A valine on one of the helices of the target, a phage tail assembly protein, lies at the centre of this site, with a leucine and a methionine beside it and charged residues around the rim. The binder is a nanobody of 116 residues, numbered sequentially along the chain, as is the target. Every structure here, and every gain, loss or tie, is computed rather than measured.

Target sequence: MARYDHEKLIEGLNNLTGFDFTKAELRVRREGDVMPDITFSKRFQAEIAAIALKESAKVLMTMPISDFAEMCAEVGVFLLRGSAEKKGLHLDNNAEELPSDLESAEA

Starting nanobody: QVQLVESGGGLVQPGGRLRLSCAASGFTFSRWPMQWYRQSPGTERELVAAISHKGDPLDYGDSVKGRFTISRDNAKTTVYLEMNSLKPEDTATYYCSAFISGEFYWGRGTQVTVSS

Predicted starting complex, target first:
Amino acid sequence: MARYDHEKLIEGLNNLTGFDFTKAELRVRREGDVMPDITFSKRFQAEIAAIALKESAKVLMTMPISDFAEMCAEVGVFLLRGSAEKKGLHLDNNAEELPSDLESAEA
Amino acid sequence: QVQLVESGGGLVQPGGRLRLSCAASGFTFSRWPMQWYRQSPGTERELVAAISHKGDPLDYGDSVKGRFTISRDNAKTTVYLEMNSLKPEDTATYYCSAFISGEFYWGRGTQVTVSS
């Protein structure tokens, strides 16, 4: 049986699409979240994590607060990477990157 | 050290009922939420129900709302799933789970088969 961990979160985040983003935003807006840019809402970040991990957000929110905050921050960084790169900012050192998709399926 | 042992699965006719139990040991049961998940062949694991450490239900899967009830007995370190109005699509292996300090722990599962 699979365990929750950081690697599973990142893998799950890479598999999400705009449909998942919209679903999560709709849910948290219905709960009364009025954050102008929803990507900064902890509640939204938790919802995205839950979708990526295929878990209940309510269960994930039972974590100790420092673990919960760390999980949410990881989602926030993931969502900001595209924006930071578009503005010419890099969140990591400029490392040589493999082309997307190139070598994927090979063993 | 964490041990979760499910029981109560079996074969039942559509419309029937079952009660699953999960005996827990190796951790402070009353401090942590517990869950039931299920998985059928060819599908991904899905949440069935979750319950807080105090015994308040946290969540149910959409397909089981109104038919399944999760509960726990902290003195017996046991979590339960009452399953009513069972349908063939409820056929799956049911897993007990504990979410301890950000990590999920799993039992070995018990099979539930709903068939005439």

At the outset, the nanobody's CDR3 lays Phe99 against target Val59, Leu60 and Met63, and Phe104 against target Glu55, Val59 and Leu60. From CDR1, Pro33 rests on target Thr62 and Gln35 on Val59. Framework Tyr37 and CDR2 Asp59 hydrogen-bond to target Glu55 and Ser56 respectively, while framework Glu44 and Arg45 form salt bridges with target Lys54 and Glu55. This design is the current lead, and each set of swaps is made on, and compared with, the lead of the moment.

Phe104Trp, in CDR3, gives a poorer predicted binder. The phenyl ring lay across target Glu55, Val59 and Leu60, whereas the variant cannot be placed reliably on the target. The larger indole may not fit that space.

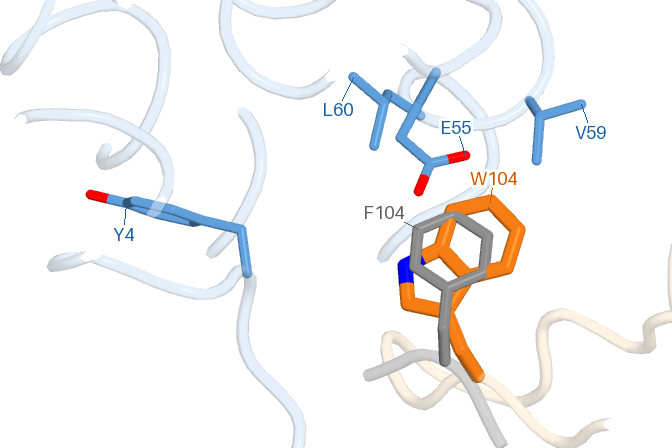
Phe104Trp near target Glu55, Val59 and Leu60, with the old side chain in gray, the new one in orange and target residues in blue. These views use one predicted model apiece and draw its polar contacts as dashes; the description keeps to bonds found in a majority of the models.

The CDR3 pair Phe99Ser/Ser101Arg is disfavored by the calculation. It takes the ring off target Val59, Leu60 and Met63 and puts a long cation where serine brushed target Pro64 and Asp67. The binding mode becomes uncertain, and this design alone cannot say which swap is responsible.

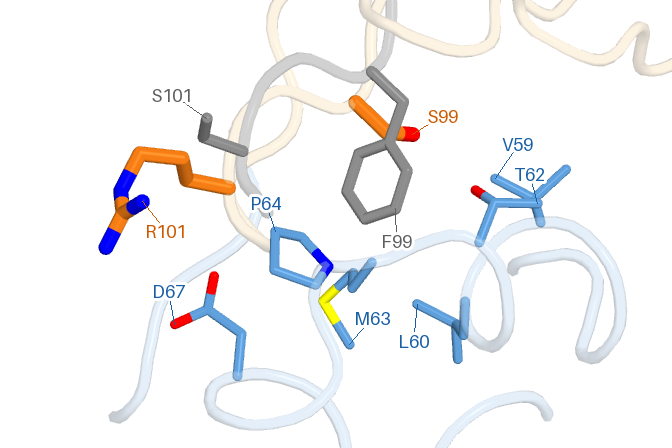
Phe99Ser/Ser101Arg with target Val59, Leu60, Met63, Pro64 and Asp67.

Ser101Lys leaves the score essentially unchanged, and the lead keeps its serine. The lysine lies against target Arg3 instead of grazing Pro64 and Asp67. Any gain in contact may be offset by bringing like charges together.

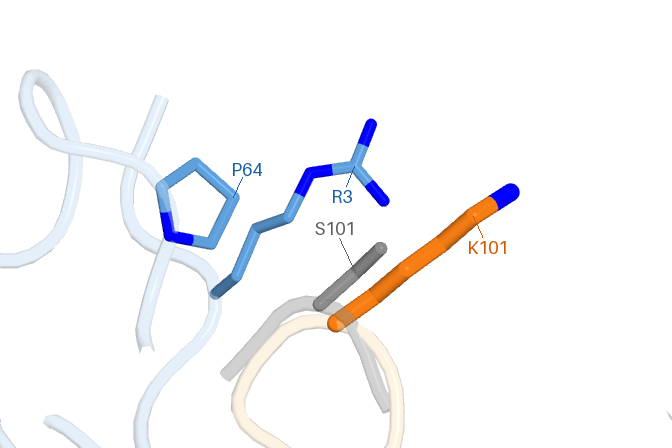
Ser101Lys beside target Arg3 and Pro64.

With Phe99Ser alone, the modelled interaction gets weaker. Again no dependable arrangement emerges, so this swap is enough to do harm without the arginine. A small hydroxyl side chain presumably cannot cover target Val59, Leu60 and Met63 as the ring does.

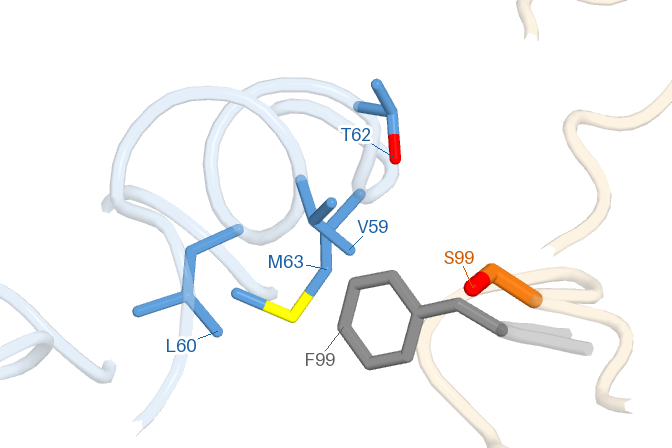
Phe99Ser facing target Val59, Leu60, Thr62 and Met63.

Glu103Met, also in CDR3, is superior by the score and becomes the current lead. The glutamate only skimmed target Arg3, while the methionine settles against target Tyr4. A flexible nonpolar chain probably suits that aromatic neighbour better than a carboxylate, and the gain comes even though binder Tyr37 loses its close packing with target Glu55.

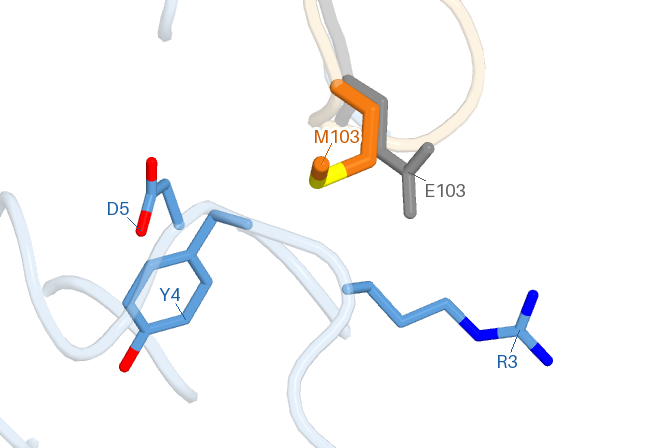
Glu103Met near target Arg3, Tyr4 and Asp5.

Phe99Glu/Met103His/Phe104His is a much poorer predicted binder. The nonpolar side chains that covered target Tyr4 and the patch around Val59 all turn polar or charged, and the model finds no convincing complex. Burying such groups is likely to be costly, though their shares of the loss cannot be separated.

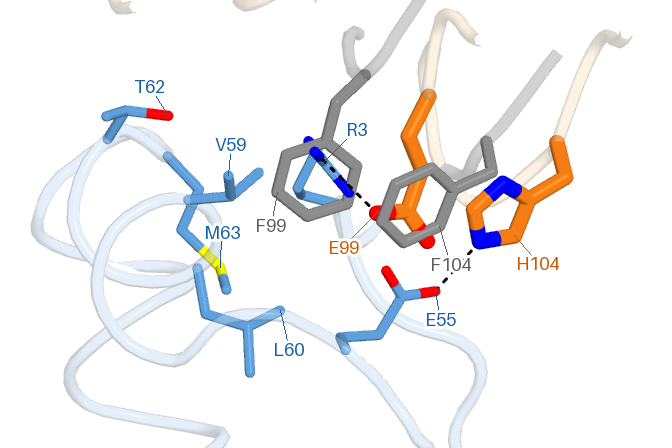
Phe99Glu and Phe104His with target Glu55, Val59, Leu60 and Met63.

The calculation strongly disfavors Phe99Val/Gly102Ser. Valine is hydrophobic but has less reach than the ring toward target Val59, Leu60 and Met63, and serine adds a hydroxyl where the CDR3 glycine lightly touched target Arg3, Tyr4 and Met63. With no trustworthy placement, either swap could be at fault.

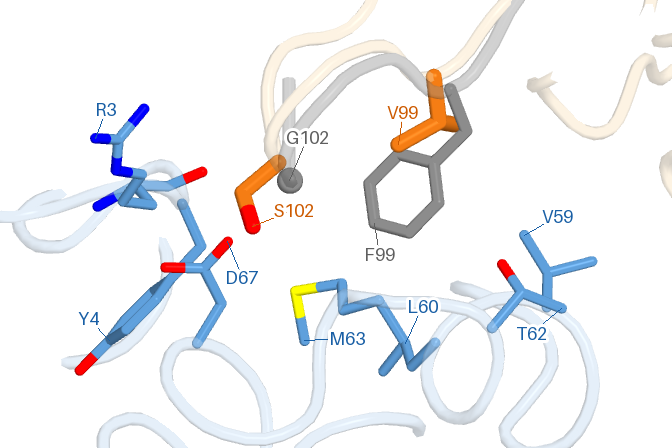
Phe99Val/Gly102Ser laid onto the earlier design's pose, among target Arg3, Tyr4, Val59, Leu60 and Met63.

Gly102Ala makes the modelled interaction stronger and is carried forward. Where glycine made only glancing contact, alanine sits against target Met63 and Asp67, and binder Tyr37 regains its packing on target Glu55. The methyl group seems to fill a small gap, and it may also stiffen the loop.

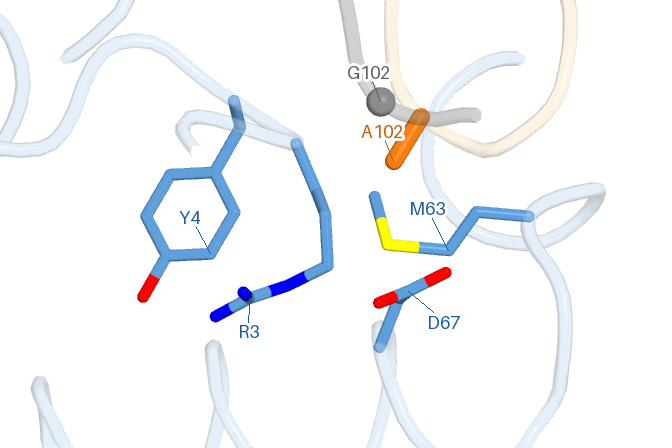
Gly102Ala with target Arg3, Tyr4, Met63 and Asp67.

Phe99Leu/Ala102Glu/Met103Tyr is far inferior by the score. Leucine replaces the ring on the hydrophobic patch, glutamate replaces the methyl next to target Met63 and Asp67, and tyrosine replaces a methionine that by now rests on target Ala2 and Arg3. The complex is no longer well defined. Repulsion from Asp67 is plausible, but so is the loss of the ring.

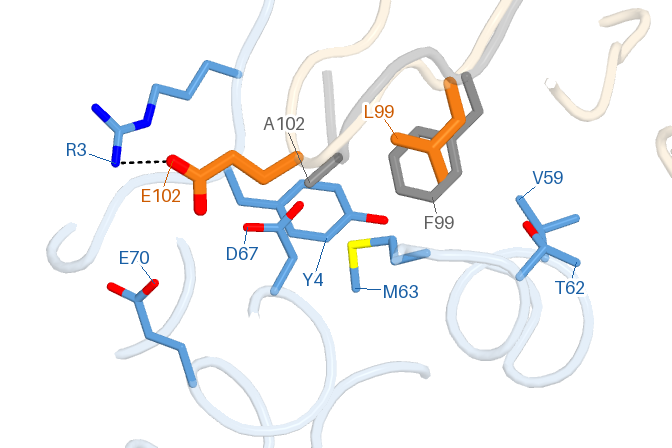
Ala102Glu and Phe99Leu near target Val59, Met63, Asp67 and Glu70.

Ser101Asn is neutral in the calculation and is not kept. Like serine, asparagine only brushes target Pro64 and Asp67, adding a faint touch on Arg3. This fits a position at the edge of the interface.

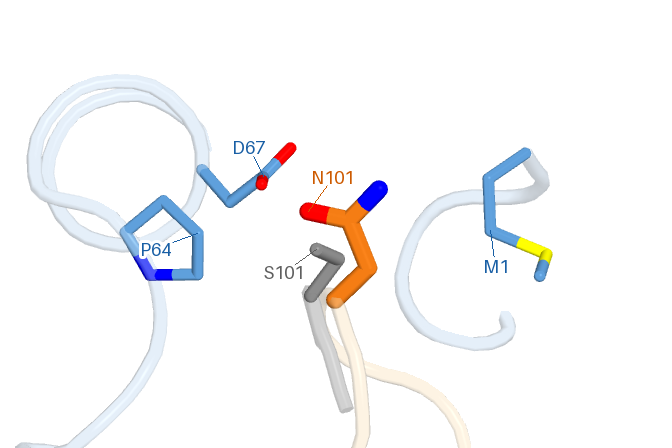
Ser101Asn beside target Met1, Pro64 and Asp67.

Leu47Ile/Ser101Asn/Met103Gln is a better predicted binder, and all three swaps enter the lead. Framework Ile47 keeps the leucine's light contact with target Ser56 and also grazes Val59. Asn101 now lies against target Arg3, and Gln103 trades the methionine's packing for a hydrogen bond to the Arg3 backbone. That bond is an attractive explanation, since the asparagine did little alone, but neither the glutamine nor the isoleucine is tested separately.

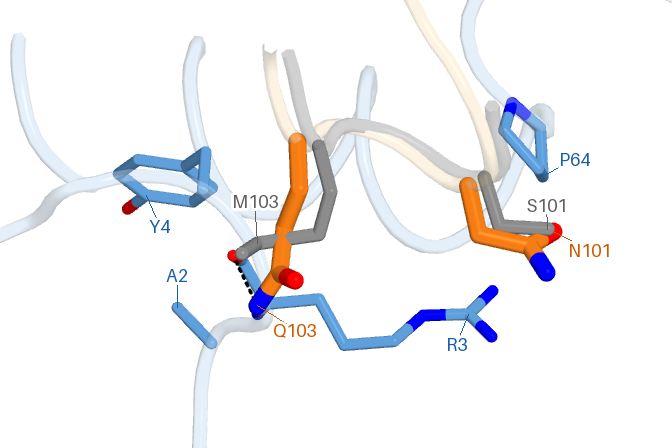
Met103Gln and Ser101Asn with target Ala2, Arg3, Tyr4 and Pro64.

With Phe99Met, the modelled interaction gets much weaker. Methionine is nonpolar and fairly large, yet the contacts with target Val59, Leu60 and Met63 give way to an uncertain placement. Hydrophobicity alone appears insufficient here, and the flat, rigid shape of the ring probably matters.

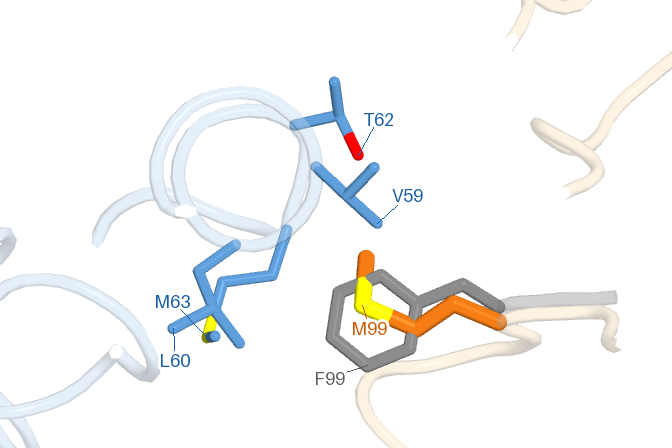
Phe99Met facing target Val59, Leu60, Thr62 and Met63.

Phe104Ile is heavily disfavored by the calculation. The ring that spanned target Glu55, Val59 and Leu60 becomes a shorter, branched chain, and the nanobody cannot be positioned with confidence. Taken with the tryptophan result, this suggests a space closely matched to a phenyl ring.

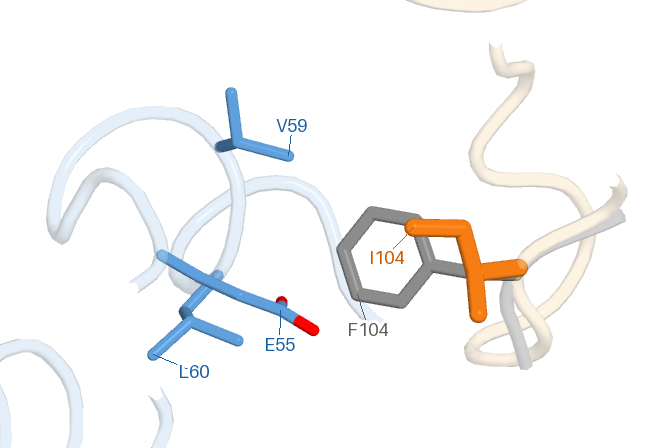
Phe104Ile with target Glu55, Val59 and Leu60.

The CDR2 pair Asp56Glu/Pro57Val is superior by the score and joins the current lead. Neither position makes lasting contact with the target before or after, so the contacts do not explain the gain. Replacing proline could let the loop adjust, but that is conjecture.

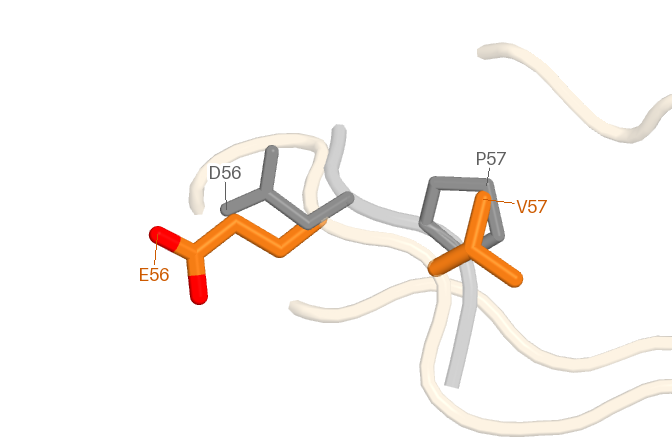
Asp56Glu/Pro57Val, with no target residue close enough to be drawn.

Ile47Thr/Phe99Tyr gives a far poorer predicted binder, with no reliable binding mode. Threonine makes the framework position near target Ser56 and Val59 more polar, and tyrosine adds a hydroxyl to the ring on target Val59, Leu60 and Met63. That hydroxyl may lack room or a partner, although the threonine could equally contribute.

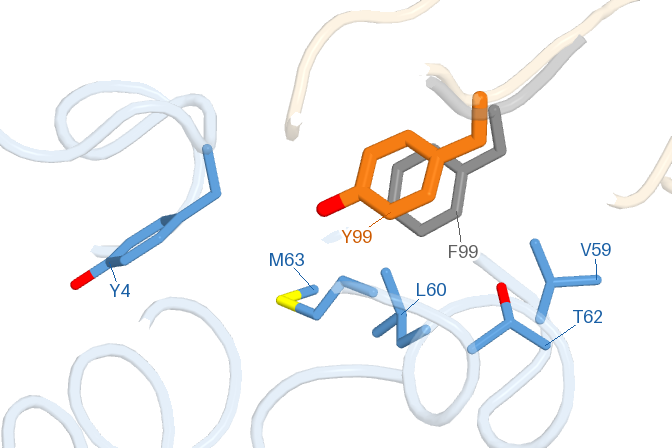
Phe99Tyr laid onto the earlier design's pose, with target Tyr4, Val59, Leu60 and Met63.

Arg31Lys/His53Asn scores about level with the lead and is left behind. These CDR1 and CDR2 positions have no persistent contact with the target in either form, which is consistent with the lack of effect.

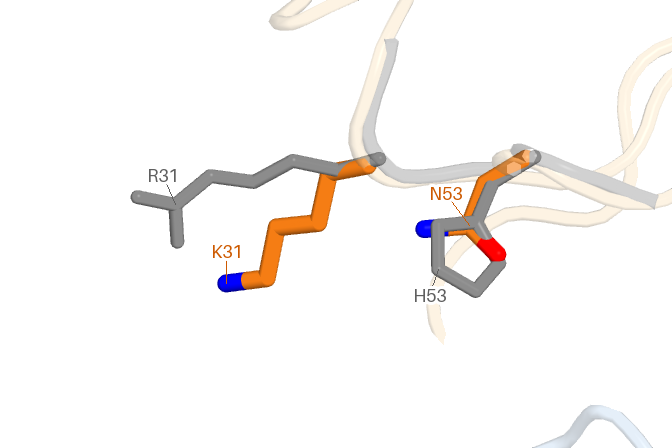
Arg31Lys/His53Asn, with no target residue near enough to be shown.

The best design overall carries Leu47Ile/Asp56Glu/Pro57Val/Ser101Asn/Gly102Ala/Glu103Gln. It is a far better predicted binder than the start, though its modelled interface is only moderately confident. Both phenylalanines remain, Ala102 nestles among target Arg3, Tyr4, Met63 and Asp67, and binder Leu58 in CDR2 now rests on target Lys58.

Final nanobody: QVQLVESGGGLVQPGGRLRLSCAASGFTFSRWPMQWYRQSPGTEREIVAAISHKGEVLDYGDSVKGRFTISRDNAKTTVYLEMNSLKPEDTATYYCSAFINAQFYWGRGTQVTVSS

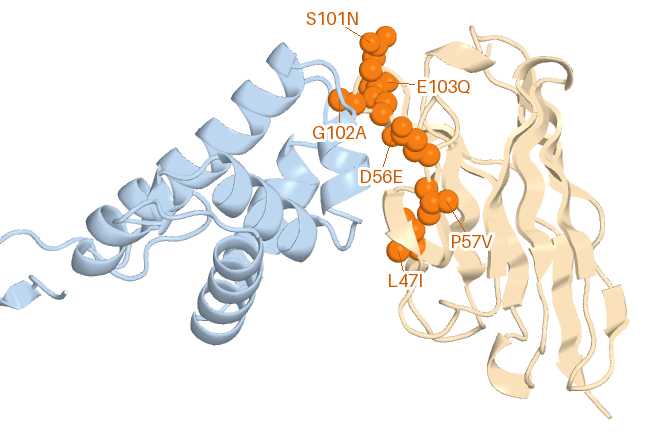
The whole final complex, with the target in pale blue, the binder in pale orange and the side chains that differ from the start as orange spheres.

For this target, the predictions favor above all a phenylalanine at binder position 99, over target Val59, Leu60 and Met63, and another at 104, over Glu55 and Val59. Around them, the best model retains Pro33 and Gln35 against the target helix, Tyr37 and Asp59 hydrogen-bonded to target Glu55 and Ser56, and Glu44 paired with target Lys54, although none of these was varied.

Toward the target's N-terminus, the calculations prefer a small methyl group at binder position 102 and an uncharged side chain at 103, either methionine for packing or, in combination with other swaps, glutamine for a hydrogen bond to the Arg3 backbone. Position 101 tolerates serine, lysine or asparagine, and the CDR2 swaps at 56 and 57 help for reasons that remain unclear. What the predictions advise against is replacing either phenylalanine, since every design that does so fares worse, even with a nonpolar or aromatic substitute. Serine or glutamate at 102 also deserves caution, though each is seen only alongside a swap at 99.